Interviewer: A loop methionine, the first in a Met-Lys-Met stretch, marks the site on our target, a lipoyl-binding domain-containing protein from the Bacteroidota/Chlorobiota group. The binder is an antibody Fv.

The target sequence: MLEKDKTLRNFTIGGIYYKTSLTNKFKNREPYEEPNTNLVKAFIPGTIVEIKVKHGQKVLEGEPLLLLEAMKMRNIIIAPKDARIKKLWVKVNDLVSRNQLLIELY

The starting design: VH: QVQLVQSGAEVKKPGSSVKVSCKASGYTGRAYSISWVRQAPGQGLEYLGYIVIGADFSNYNDKFKGRVTITADKSTSTAYMELSSLRSEDTAVYYCARGRYYYDPDPADVWGQGTMVTVSS VL: DVVMTQSPLSLPVTLGQPASISCRSSQSDLLSDLISYLYWFQQRPGQSPRRLIYKTSNRDSGVPDRFSGSGSGTDFTLKISRVEAEDVGVYYCMQSLLYRATFGQGTKLEIK

Predicted structure:
């Protein structure tokens, strides 16, 4: 069993963030697992207002990927690691749900 | 261990500006944010805004829009908060705080020591 | 803006006794679950704030297990099971949904 330890890759501000867990070992709540950093997901429902990257593009950790608007506030979604854009699952003006896949990296 | 070290105390006249620095040392990851929070004497905490390091993306509390500018120099791991058109009501301790910028919200897990800004004639 | 309301604002407690601090949100129909964006901070006299609890119920590293957080919807609670002298200070809840963090007014905990 793995209880949630101090997260080493959690990233937050008063803005956009994704949560993952190390393993499915915590019962009665969602276990903490390491992020699958190839899957960039929406942490809040909203509307895609800008996509700043294209298929095949190289990105470095921290580079902007897209803007998500929620409750009249724009939120920047960034690359969680050095990678390339494998697939864009969304387009500008798409309405997305929490945990919806936005961008796949490789 | 991550530390945030802020610039020293400032005494300013009304109508002037102040620029407070916040230098991160230790491992912060490549993607993080710096938030700014102030505390007037005897009062609670008030959020000013933040910047996402590496993405050059910042947002501000509307109360301070037009007077506050938050910037960063990634090469020196230093964030700056500049407050213009100072008033006596801006007298406060100004804190910076780091947030990690990954999947989970992880705001303000490390705080600077604070910078006292006194605005007086 | 989301207003976070704490009660009580002043909390005198006998050493060794439990303490409980309430935090309520003005917004009941937020787009996202506030549980994931609710945090607790401690500010000891003369010190910078220190984060105690993240995401409603998770203790930060080095925080004693006598501190616990709970809540759902718009109502959240910080509990100290046995107050110690080092717990004196002001406690703040904070929501950080979207960009705009807002803090409660603070609860001053004192030993009586």
């Amino acid at each position: 069993m793995l209880e949630k330890d101090k997260t080493l890759r959690n990233f937050t501000i008063g803005g956009i963030y994704y949560k993952t867990s190390l393993t499915n070992k915590f019962k009665n709540r969602e276990p903490y697992e390491e992020p699958n950093t190839n899957l960039v997901k929406a942490f809040i429902p909203g509307t895609i207002v800008e996509i700043k990257v294209k298929h095949g593009q190289k990105v470095l950790e921290g580079e902007p990927l897209l803007l998500l608007e929620a409750m009249k506030m724009r939120n920047i979604i960034i690359a969680p690691k050095d990678a390339r854009i494998k697939k864009l699952w969304v387009k500008v003006n798409d309405l997305v749900s929490r945990n919806q896949l936005l961008i796949e990296l490789y | 261990q991550v530390q945030l070290v802020q610039s020293g105390a400032e005494v300013k006249k009304p109508g002037s500006s102040v620029k407070v620095s916040c230098k991160a040392s230790g491992y912060t990851g490549r993607a993080y944010s710096i938030s700014w929070v102030r505390q007037a004497p005897g009062q609670g905490l008030e959020y000013l805004g933040y910047i996402v390091i590496g993405a050059d993306f910042s947002n501000y509390n509307d109360k301070f829009k037009g007077r506050v500018t938050i910037t960063a120099d990634k090469s020196t791991s230093t964030a700056y908060m500049e407050l213009s058109s100072l008033r006596s009501e801006d007298t406060a301790v100004y804190y910076c705080a780091r947030g990690r910028y990954y999947y989970d919200p992880d705001p303000a897990d490390v705080w600077g020591q604070g910078t006292m800004v006194t605005v007086s004639s | 803006d989301v207003v976070m309301t704490q009660s009580p604002l002043s909390l005198p407690v006998t050493l060794g006794q439990p303490a409980s601090i309430s935090c309520r949100s003005s917004q009941s129909d937020l787009l996202s679950d506030l549980i994931s964006y609710l945090y607790w901070f401690q500010q000891r006299p003369g010190q910078s704030p220190r984060r105690l609890i993240y995401k409603t119920s998770n203790r930060d590293s080095g925080v004693p297990d006598r501190f616990s957080g709970s809540g759902s919807g718009t109502d959240f609670t910080l509990k100290i099971s046995r107050v110690e002298a080092e717990d004196v200070g002001v406690y703040y809840c904070m929501q950080s949904l979207l960009y705009r963090a807002t803090f409660g007014q603070g609860t001053k905990l004192e030993i009586k």

How do they meet?

Designer: Target Met71 lies against light-chain (LC) leucines, while Ile76 meets heavy-chain (HC) Phe57 and Tyr101. Numbering is sequential along each chain, and residues without HC or LC belong to the target. Every structure and every shift in binding here is computed, with no measurement to confirm it.

Interviewer: What happens with aspartate in place of HC Gly99?

Designer: This CDR-H3 glycine has no lasting target contact. The mutant underperforms in silico and yields no reliable pose. The loop may need glycine's flexibility or small size.

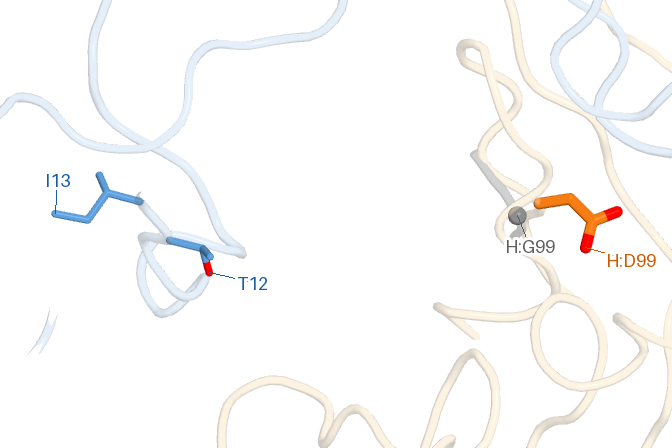
Aspartate (orange) in place of HC Gly99 (gray), with target Thr12 and Ile13 (blue). Each close-up shows one of several predicted models, with close polar atoms joined by dashes; the text goes by what most predictions agree on, which may be fewer bonds.

Interviewer: And asparagine in place of HC Asp106?

Designer: That aspartate, also in CDR-H3, makes no consistent contact. Predicted affinity decreases, and the binder's placement is uncertain. The charge might help organize the loop, but no contact shows this.

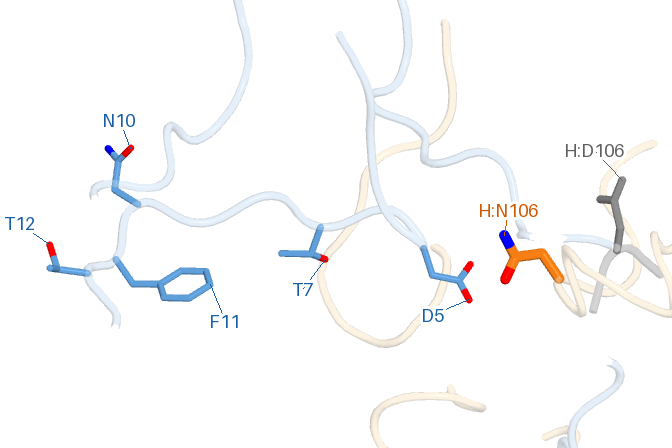
Asparagine in place of HC Asp106, with target Asp5, Thr7 and Asn10.

Interviewer: What about tyrosine in place of neighbouring HC Pro105?

Designer: The proline has no steady target partner at this stage. The modelled interaction gets weaker, with no dependable pose. Proline restricts the backbone, so it may hold CDR-H3 in shape. The starting design remains the running best.

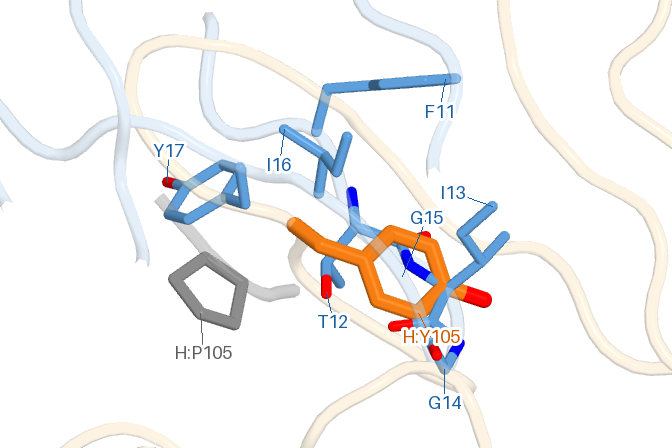
Tyrosine in place of HC Pro105, overlaid on the earlier pose, with target Phe11 through Tyr17.

Interviewer: How does phenylalanine in place of LC Tyr37 fare?

Designer: The CDR-L1 tyrosine hydrogen-bonds to the backbone of Phe43. This mutant outperforms in silico and becomes the running best. The new ring only grazes Phe43, Ile44 and Arg98, but the binder shifts. HC Phe57 now meets Arg74, HC Asn59 hydrogen-bonds to that arginine's backbone, and HC Asp104 rests against Phe43, while LC Leu98 leaves Met73. Removing the hydroxyl may free the binder to settle better elsewhere.

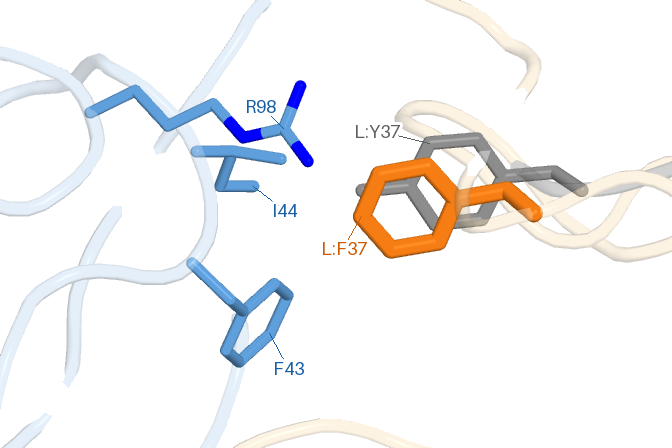
Phenylalanine in place of LC Tyr37, with target Phe43, Ile44 and Arg98.

Interviewer: What does tyrosine in place of LC Ser61 do?

Designer: The CDR-L2 serine has no regular target contact. Predicted affinity stays about the same, so serine remains. The tyrosine finds no partner either. As the pose moves, LC Phe37 gains contact with Ile44 and LC Leu97 loses it, possibly an even trade.

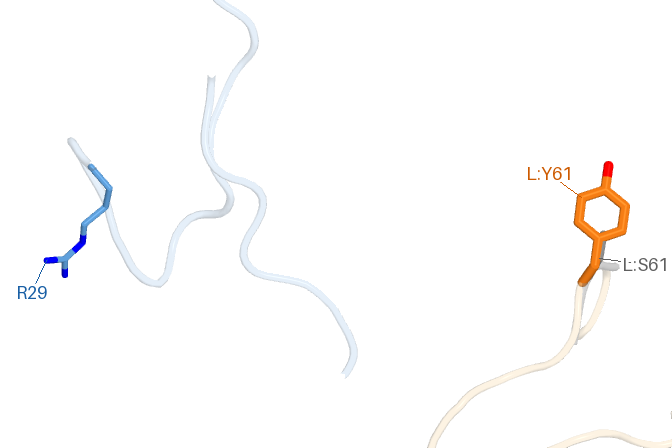
Tyrosine in place of LC Ser61, with target Arg29.

Interviewer: And leucine in place of LC Ile35?

Designer: This CDR-L1 isoleucine doesn't steadily engage the target. The change is predicted to boost binding and is carried forward. Leucine is equally unengaged, but the binder repositions, bringing HC Tyr103 against Thr37. Any benefit from the different branching is probably indirect.

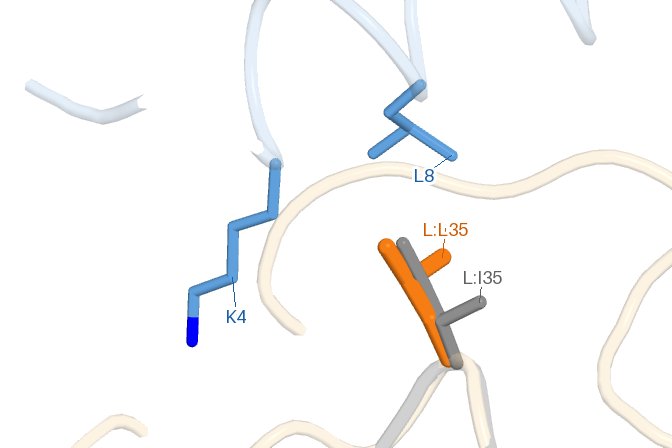
Leucine in place of LC Ile35, with the old binder overlaid on the new pose and target Lys4 and Leu8 shown.

Interviewer: What about asparagine in place of LC Phe37?

Designer: In the running best, the ring just brushes Phe43. The modelled interaction gets much weaker, so phenylalanine stays. Asparagine holds no contact, and the shifted pose loses the hydrogen bond from LC Ser36 to Arg98, although LC Leu97 reaches Met71 and LC Leu98 reaches Asn75. A small polar amide seems poorly suited to this hydrophobic spot.

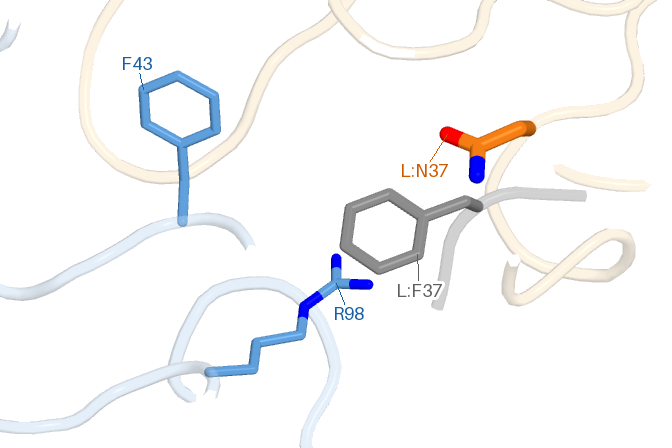
Asparagine in place of LC Phe37, with target Phe43 and Arg98.

Interviewer: What comes of glycine in place of LC Tyr99?

Designer: That CDR-L3 tyrosine lies against Met73. Predicted affinity increases, making this the running best. The pose adjusts, the glycine backbone hydrogen-bonds to Asn75, and the backbone of LC Asp33 bonds to Arg98. Shedding the ring may let the main chain approach the target's strand.

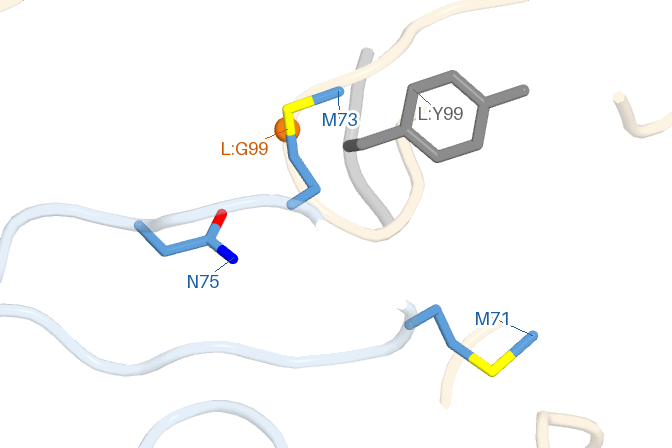
Glycine in place of LC Tyr99, with target Met71, Met73 and Asn75.

Interviewer: And leucine in place of HC Ala55?

Designer: This CDR-H2 alanine nestles against Pro64 and Ile76 and shares a main-chain hydrogen bond with Gly62. The mutant underperforms badly in silico and is dropped. No trustworthy pose emerges, but the space is plausibly too tight for leucine.

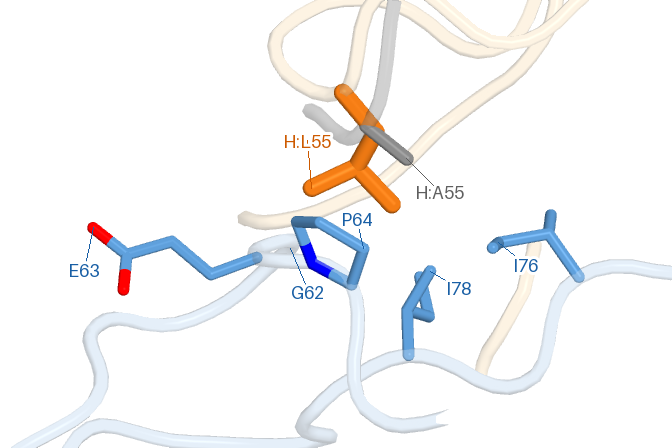
Leucine in place of HC Ala55, overlaid on the earlier pose, with target Gly62, Pro64 and Ile76.

Interviewer: How about leucine in place of LC Phe37?

Designer: The ring lightly touches Phe43, Ile44 and Arg98. This change is predicted to diminish binding and isn't kept. Leucine makes no persistent contact, which suggests that hydrophobicity alone is insufficient and the ring's reach or flatness matters.

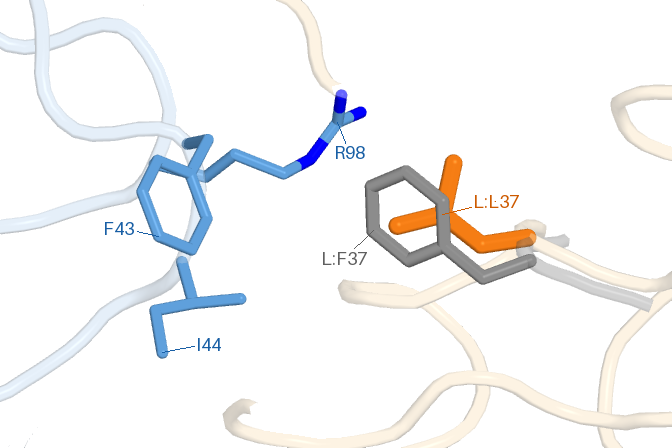
Leucine in place of LC Phe37, with target Phe43, Ile44 and Arg98.

Interviewer: What happens with tyrosine in place of HC Ala55?

Designer: The alanine still bonds to Gly62 and contacts Pro64 and Ile76. Predicted affinity decreases sharply, so alanine stays. This mutant can't be placed reliably either. With aliphatic and aromatic replacements faring alike, bulk is the likely problem.

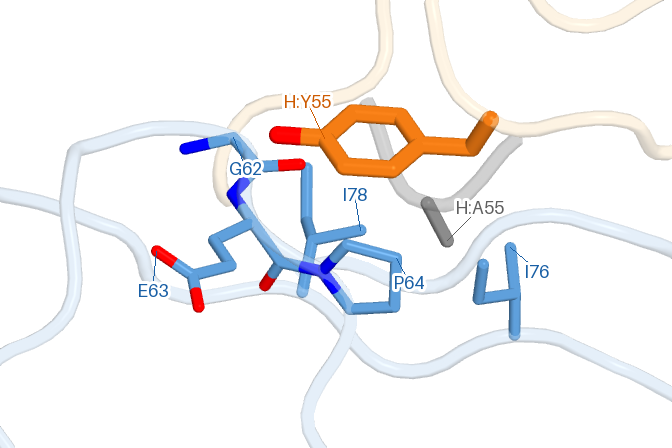
Tyrosine in place of HC Ala55, with target Gly62, Pro64 and Ile76.

Interviewer: And glutamine in place of HC Gly54?

Designer: This CDR-H2 glycine skims Gly62, Glu63 and Pro64. The modelled interaction gets stronger, and the mutant becomes the running best. Glutamine settles against Gly62, and the backbone of HC Ala31 gains a hydrogen bond to Glu61, though HC Ala55 loses its bond to Gly62. Having no side chain, the target glycine probably leaves room for one from the binder.

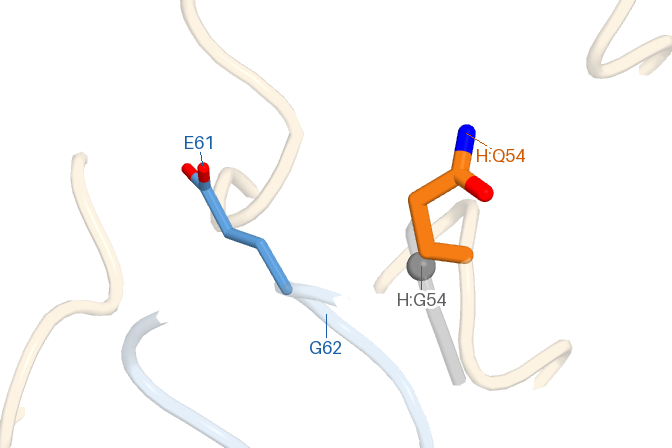
Glutamine in place of HC Gly54, with target Glu61 and Gly62.

Interviewer: What does tyrosine in place of HC Arg100 do?

Designer: This CDR-H3 arginine sits near another positive charge, Arg9. Predicted binding is essentially unchanged, and the running best stands. Tyrosine removes that pairing and leans on Lys6, so the repulsion may cost little.

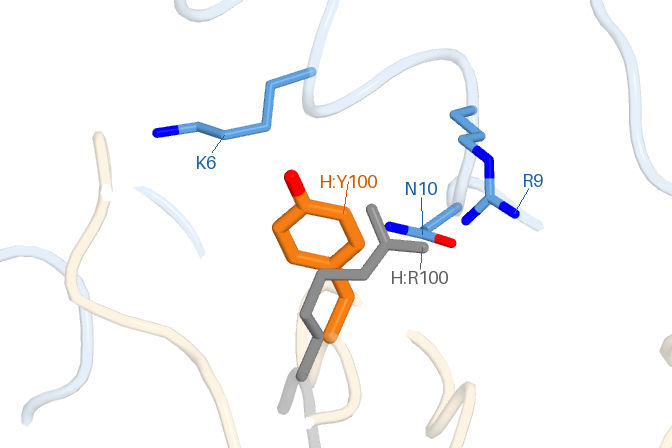
Tyrosine in place of HC Arg100, with target Lys6, Arg9 and Asn10.

Interviewer: How does methionine in place of HC Phe57 fare?

Designer: The CDR-H2 ring spans Leu67, Arg74, Asn75 and Ile76. The change is predicted to diminish binding greatly and is set aside. Methionine retains only Leu67 and Ile76. As the binder moves, HC Arg30 and HC Ala31 lose their backbone bonds to Glu61, and HC Val52 leaves Ile78. A flexible chain apparently can't brace these strands as a broad, rigid ring does.

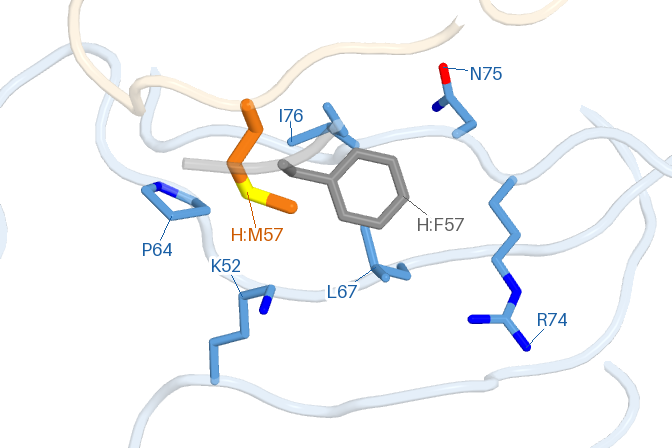
Methionine in place of HC Phe57, with target Leu67, Arg74, Asn75 and Ile76.

Interviewer: What about valine in place of HC Asp104?

Designer: The CDR-H3 aspartate rests against Phe43. The modelled interaction gets far weaker, so aspartate stays. Valine still touches Phe43, but the pose shifts, and HC Ala31 and HC Tyr102 lose their hold on Glu61. Aspartate may support a loop shape that branched, nonpolar valine disturbs.

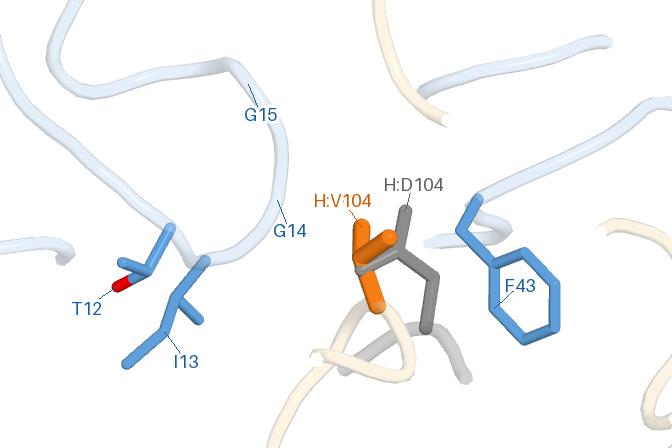
Valine in place of HC Asp104, with target Thr12 through Gly15 and Phe43.

Interviewer: Which design is best overall?

Designer: The one with phenylalanine in place of LC Tyr37, leucine in place of LC Ile35, glycine in place of LC Tyr99 and glutamine in place of HC Gly54. It far outperforms the start in silico, with a confidently predicted interface.

Its sequence: VH: QVQLVQSGAEVKKPGSSVKVSCKASGYTGRAYSISWVRQAPGQGLEYLGYIVIQADFSNYNDKFKGRVTITADKSTSTAYMELSSLRSEDTAVYYCARGRYYYDPDPADVWGQGTMVTVSS VL: DVVMTQSPLSLPVTLGQPASISCRSSQSDLLSDLLSFLYWFQQRPGQSPRRLIYKTSNRDSGVPDRFSGSGSGTDFTLKISRVEAEDVGVYYCMQSLLGRATFGQGTKLEIK

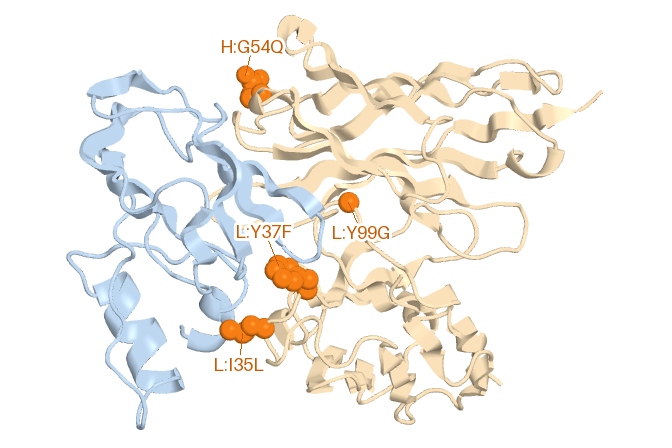
The whole final complex, with the target pale blue, the binder pale orange and side chains that differ from the start as orange spheres.

Interviewer: What does this target want from a binder?

Designer: The predictions favor aromatic rings over its strands, with HC Phe57 across Leu67 and Arg74 through Ile76, and HC Tyr101 on Ile76 and Ile78. Around them, they favor hydrogen bonds to Glu61 from HC Tyr102 and the CDR-H1 backbone, and to the target's main chain from HC Asn59, HC Tyr101 and HC Tyr103. LC Leu30 covers Met71, and LC Asp33 forms a salt bridge with Arg98, though no mutant tests those positions.

They also favor phenylalanine at LC position 37 beside Ile44, leucine at LC 35, glycine at LC 99 and glutamine at HC 54. They argue against bulk at HC Ala55, against giving up the ring of HC Phe57 or LC Phe37, and against disturbing HC Gly99, HC Asp104, HC Pro105 or HC Asp106, which may shape CDR-H3 even where they touch little of the target.